# Substitutions in a minibinder against a Streptomyces S1 motif protein

The target was an S1 motif domain-containing protein from Streptomyces.

Target sequence: MRDAWTALKQEFPFGSEVTGTVDRVAPFGIFISIDGGRPGSAFADVAGMHHGGTDGSLVMWPEVGDPVTGVVVDHTDGHEQLKLHLR

Starting binder sequence: GRYKAMRNYAKNALKLPEEDQEMVVDSFYSNVIYDLGEELGVDLKSVSKEEFKKRVRNYLKRLDYGFSEKEKDIIAEDAWEKLLEYLKRQ

Predicted complex (target, then binder):
């Protein structure tokens, strides 16, 4: 039962770059379906959307359907989910 | 439990149900550490606890989530503990 999650973690270790599509936008972050993974296999919270800027008052939010690229910053076994920081 | 300030923020400011609280908390600290290292240039392997916490507090001010000064101190302490975990996984 954990074989798919174990495989996902092995394919996308910490620091690896993944691409995917925004699946759902919520006030606290976005859910991402990564290429080669199941729907909702990744999540980026509000802190993971600060791309390139030092001005914390400007948060760039992608929209549902947008392609995104992110860096794996954590694996969370409880949600079987990659945690991403978007580029 | 640990990460209480961020969990309280998710619960009380964002009004999230418990499972969403945990998801936000789980990813938040990892993203803070990533930003400090990769975007803000902090040398995570050599930074002192005092300097790291100062940089976290400045980072939280720029995010402007409405954290009190006490909450920022707690979050900075929690982030330091997460950094130690982060460095171990190398």

All structures and binding effects described here were computed, and none was measured.

## D20→E

The D20→E mutant scored about level with the starting design, which remained the reference. The starting binder could not be placed reliably on the target. In the mutant, E20 in helix 2 formed a salt bridge with target R24 and lay against F28, but these contacts brought no predicted advantage.

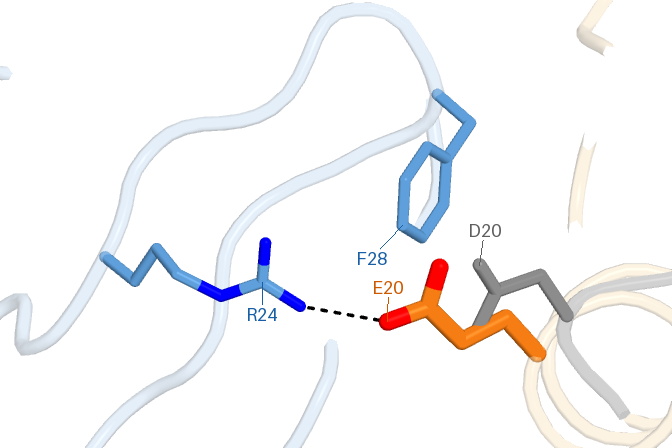
D20→E beside target R24 and F28, with the old side chain in gray, the new in orange and target residues in blue. The close-ups each come from a single predicted structure, whose polar contacts are dashed; a bond that most other predictions lack is treated as absent in the text.

## Y34→R

Y34→R, also in helix 2, underperformed the reference in silico and was dropped. It exchanged an aromatic ring for a flexible, positively charged side chain, but neither design had a dependable binding geometry, so contacts could not explain the decline.

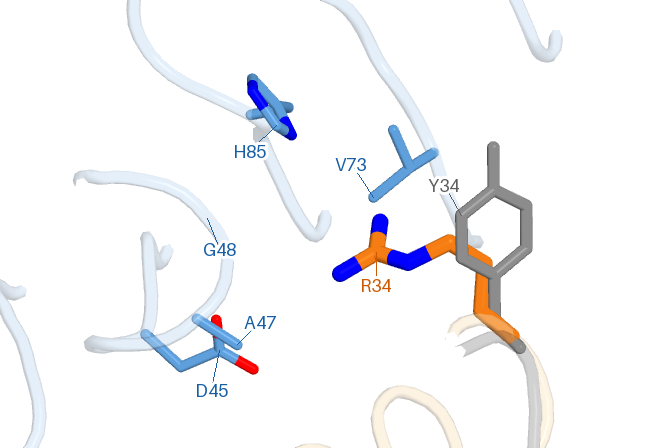
Y34→R near target D45, A47, G48, V73 and H85, with the old binder laid onto the new pose.

## M23→I

M23→I was predicted to improve binding, and this mutant became the reference. The binder now adopted a defined position, with I23 of helix 2 nestled against target F31, F43 and H79 and its backbone hydrogen-bonded to K83. Isoleucine, branched and less flexible than methionine, may have fitted this aromatic patch more firmly.

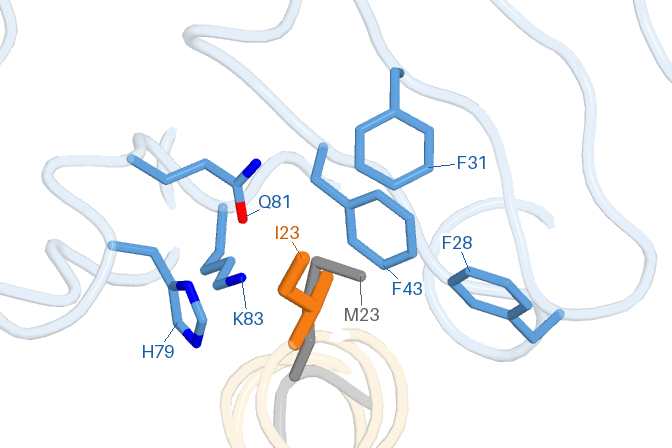
M23→I among target F28, F31, F43, H79, Q81 and K83.

## D20→N/Y34→V/D35→I/Y86→I

The D20→N/Y34→V/D35→I/Y86→I mutant scored far below the reference and was discarded. Previously, binder D20 had touched target F28, Y34 had covered V71, V73 and H85, and D35 had hydrogen-bonded to H85; Y86 in helix 4 had no persistent partner. The mutant could no longer be positioned with confidence. Losing both the ring and the hydrogen bond at target H85 was a plausible cause, although no substitution was isolated.

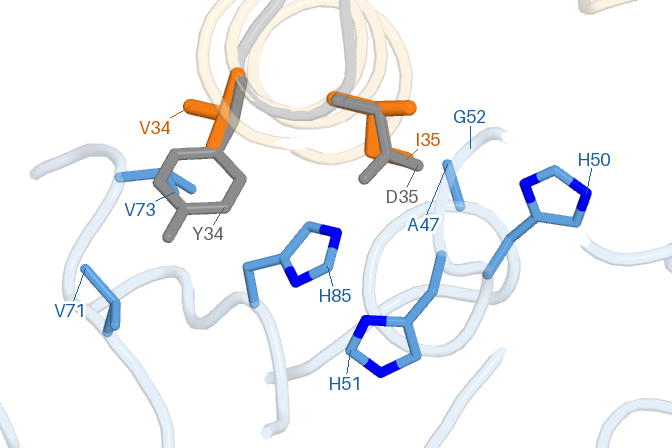
Y34→V/D35→I near target V71, V73, H85 and neighbouring residues, with the mutant laid onto the earlier design's pose.

## D64→P

With D64→P, the binder was far more likely to bind, by the model, and the substitution was carried forward. Aspartate at this loop position had made no lasting contact, whereas proline rested on target V46. Binder S27 also gained a hydrogen bond to the target D45 backbone, while binder R62 lost one to the G52 backbone. Proline probably supplied a nonpolar partner for the valine and may also have stiffened the loop.

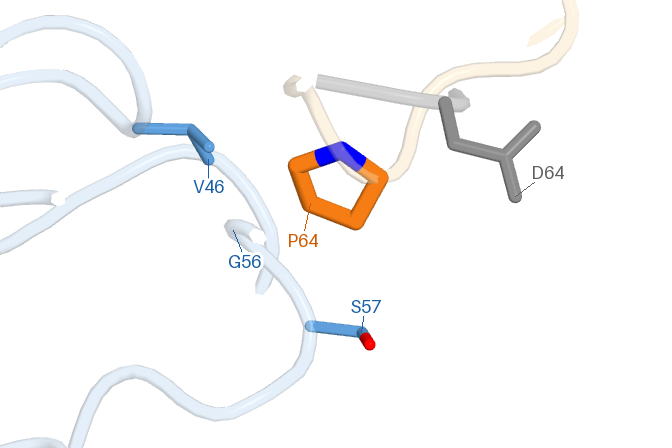
D64→P with target V46, G56 and S57.

## G66→K

G66→K left predicted binding essentially unchanged and was not retained. Neither glycine nor lysine at this binder loop position engaged the target consistently, so the added charge apparently found no partner.

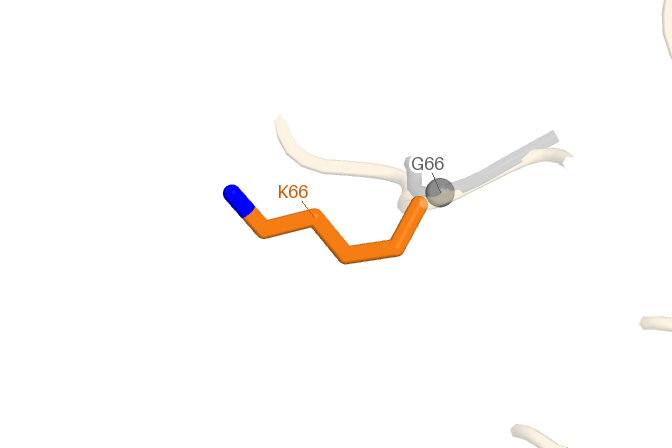
G66→K, with no target residue close enough to be drawn.

## N31→I

N31→I was predicted to impair binding severely and was rejected. In helix 2, N31 had hydrogen-bonded to target D45 and the L84 backbone while fitting against A47, G48 and H85. Isoleucine kept that packing and reached V73, but could not form the hydrogen bonds. Binder S27 also lost contacts with target D45, and binder D35 its packing against H85. Extra nonpolar contact seemed a poor exchange for the amide.

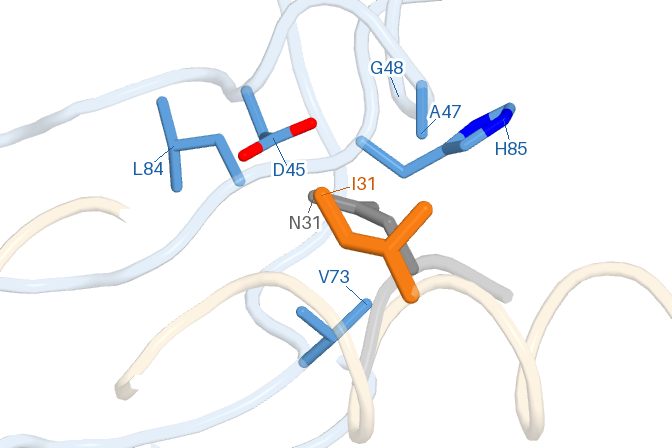
N31→I among target D45, A47, G48, V73, L84 and H85.

## E22→D

The E22→D mutant performed much like the reference in silico and did not replace it. Both acids at this helix 2 position touched target H79, suggesting that the contact tolerated a shorter side chain.

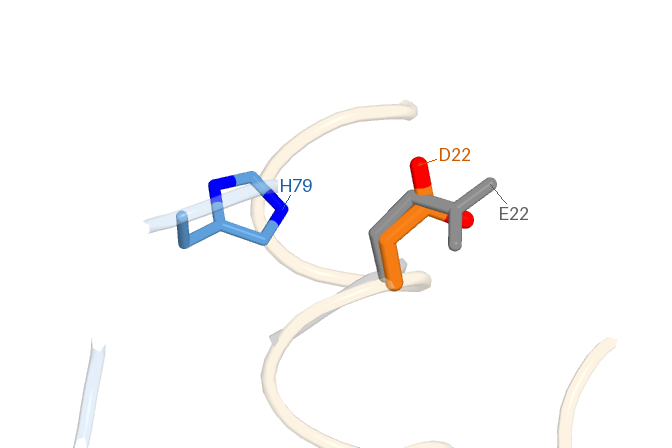
E22→D next to target H79.

## S30→A

S30→A scored on a par with the reference, which was kept. Serine in helix 2 had contacted target V73 and D74 and hydrogen-bonded to the latter. Alanine retained only V73, while the backbone of binder F28 gained a hydrogen bond to target D45. The hydroxyl appeared dispensable, or its loss was offset.

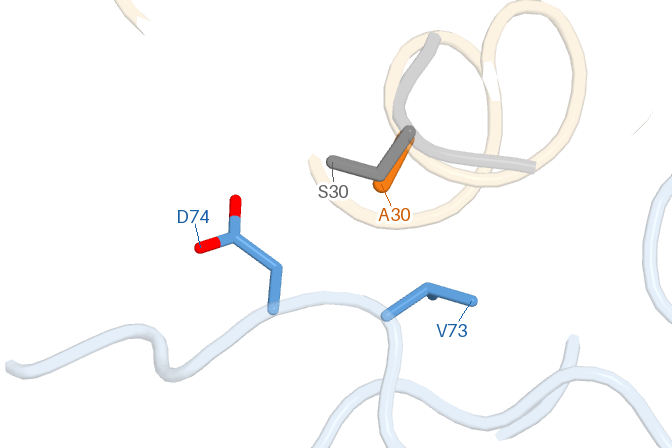
S30→A beside target V73 and D74.

## E19→D/D26→E/D43→N/P64→G

The combination E19→D/D26→E/D43→N/P64→G scored below the reference and was set aside. In helix 2, D19 hydrogen-bonded to target H79, which E19 had simply touched. E26 preserved the contact with target T76 and added hydrogen bonds to T76 and H79 and a salt bridge to K83. Binder loop residue 43 stayed disengaged.

G64, however, gave up target V46, binder S27 lost its bond to the D45 backbone, and binder R62 regained its bond to G52. This reversal of the changes seen with D64→P suggested that removing proline outweighed the new polar contacts, though the substitutions were not separated.

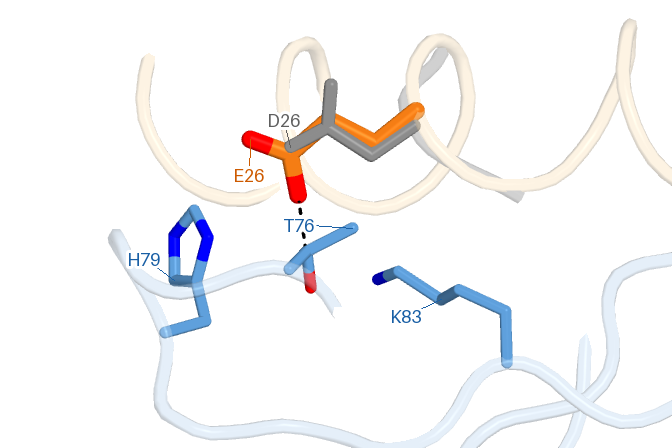
D26→E with target T76, H79 and K83.

## N31→D

By the model, N31→D made binding far less likely, and asparagine was kept. The hydrogen bonds to target D45 and L84 gave way to a complex with no reliable arrangement. Aspartate matches asparagine in size but lacks its side-chain donor, and it presumably brought a repelling negative charge close to D45.

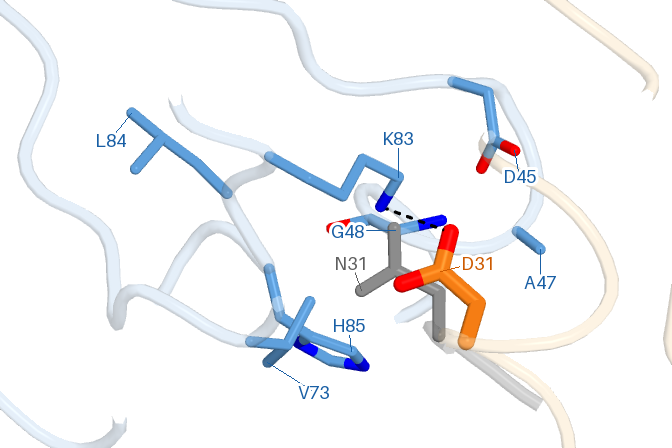
N31→D near target D45, A47, G48, V73, K83, L84 and H85.

## E22→K

The charge reversal E22→K was predicted to be roughly neutral and was not adopted. Lysine lay against target H79 as glutamate had, and the binder F28 backbone picked up a hydrogen bond to target D45. Together with E22→D, this implied that neither charge nor length mattered much here.

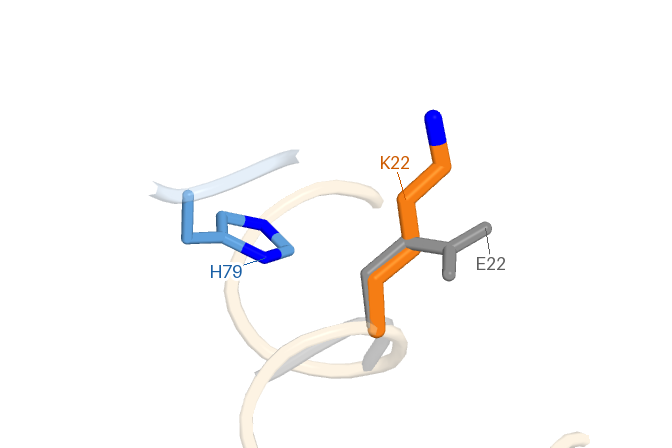
E22→K next to target H79.

## E22→D/Y29→F/S30→A/R62→N

The E22→D/Y29→F/S30→A/R62→N mutant outperformed the reference in silico and took its place. In helix 2, D22 still met target H79, residue 29 had no stable target contact in either form, and A30 touched V73 and D74 without serine's hydrogen bond. In helix 3, the backbone hydrogen bond of residue 62 moved from target G56 to H50. Binder F28 gained a backbone bond to target D45 but lost contact with A47.

E22→D and S30→A had each been neutral alone, so the gain may have come from Y29→F, R62→N or the combination.

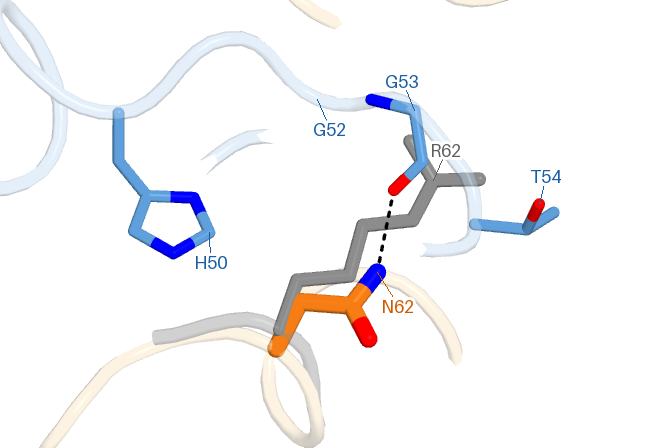
R62→N with target H50, G52, G53 and T54.

## E19→I/A30→V/Y59→M/K82→I

E19→I/A30→V/Y59→M/K82→I was predicted to impair binding relative to the new reference and was dropped. I19 only grazed target H79, which E19 had contacted more fully. V30 kept alanine's partners, and residue 59 in helix 3 remained in marginal contact with target A47 and H50.

In helix 4, the salt bridges from K82 and R89 to target D74 disappeared, as did the contact of R89 with target F14. Binder F28 traded its bond to D45 for renewed contact with A47. The lost charge pairing offered a likely explanation, but no single substitution could be blamed.

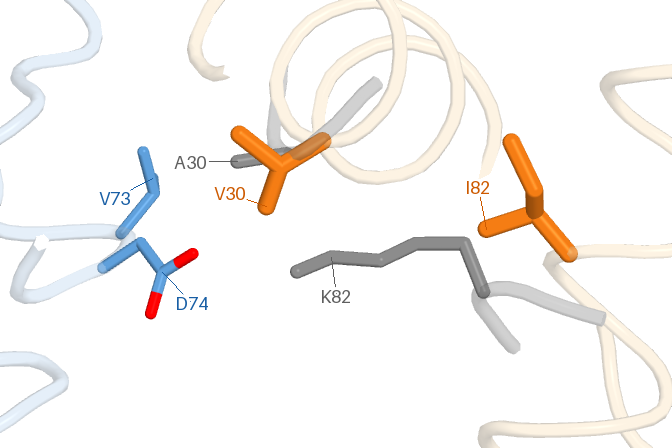
A30→V/K82→I beside target V73 and D74.

## N31→V

The N31→V mutant scored far below the reference and was not kept. Valine touched target A47 and G48, but lost H85 and the hydrogen bonds to D45 and L84. Binder E19, S27 and L40 also lost contacts with target H79, the D45 backbone and G52, respectively. Like isoleucine and aspartate, valine lacks a side-chain hydrogen-bond donor, which this site appeared to need.

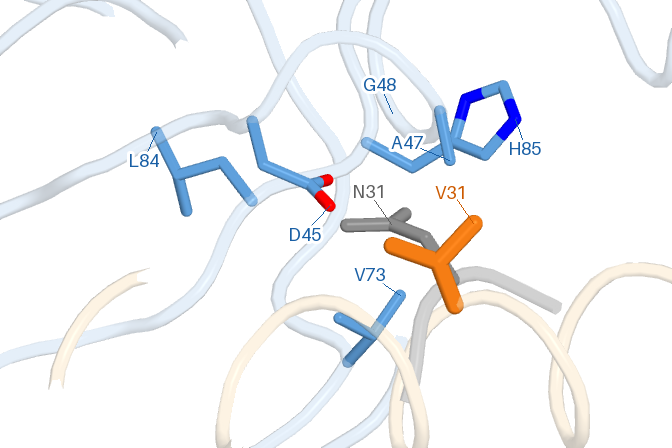
N31→V among target D45, A47, G48, V73, L84 and H85.

## Y34→S

Y34→S underperformed the reference by a wide margin in silico, so tyrosine stayed. Its ring had spanned target V71, V73 and H85, whereas serine reached only V73. Closer contact between binder Y59 and target H50 did not compensate. This surface of the target's strands seemed to require a broad aromatic side chain, consistent with the earlier arginine and valine mutants.

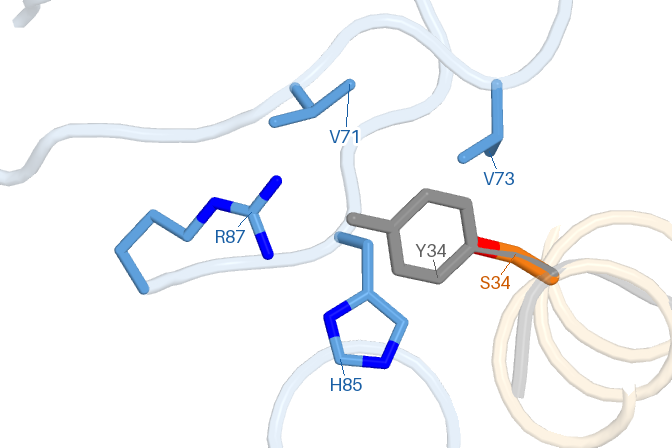
Y34→S with target V71, V73, H85 and R87.

## A30→E

The model made the A30→E mutant much less likely to bind, and the reference stood. Alanine had sat against target V73 and D74; with glutamate, no trustworthy placement emerged. A longer, acidic side chain probably crowded this site and repelled D74.

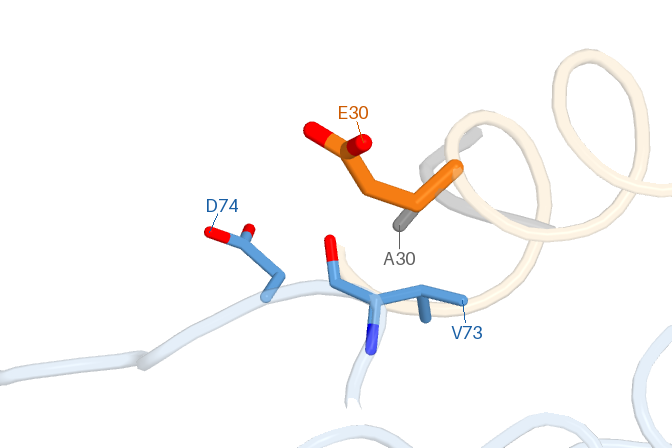
A30→E beside target V73 and D74.

## The resulting design and the target's preferences

The best design carried E22→D/M23→I/Y29→F/S30→A/R62→N/D64→P. It scored far above the starting binder and had a confidently predicted interface.

Final binder sequence: GRYKAMRNYAKNALKLPEEDQDIVVDSFFANVIYDLGEELGVDLKSVSKEEFKKRVRNYLKNLPYGFSEKEKDIIAEDAWEKLLEYLKRQ

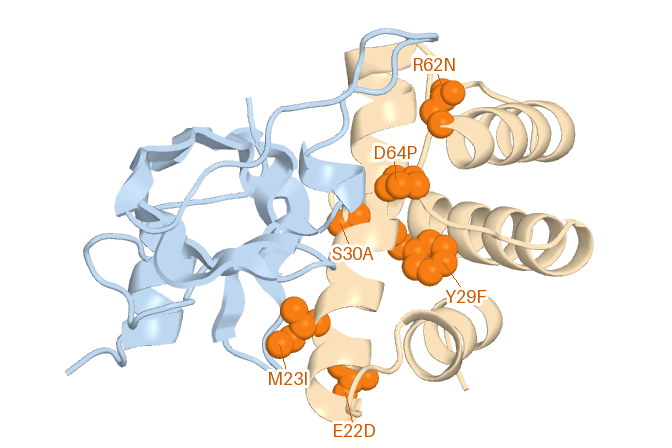
The whole final complex, with the target in pale blue, the binder in pale orange and side chains that differ from the start as orange spheres.

The predictions favored an interface carried by binder helix 2. They called for a branched hydrophobic residue at position 23 against target F31 and F43, asparagine at 31 to hydrogen-bond with target D45 and the L84 backbone, and an aromatic ring at 34 across target V71, V73 and H85. Position 30 suited a small, uncharged residue such as alanine or serine. Binder S27 and D35 added hydrogen bonds to target D45 and H85, respectively, although neither was tested alone.

Outside that helix, the predictions favored proline at binder position 64 against target V46 and, less certainly, positive charges at 82 and 89 near target D74. Binder positions 22 and 66 tolerated the substitutions tried. The changes to avoid, by the model, were replacing the amide at 31 with a hydrophobic or acidic group, removing the ring at 34, placing glutamate at 30 and, probably, giving up the proline at 64.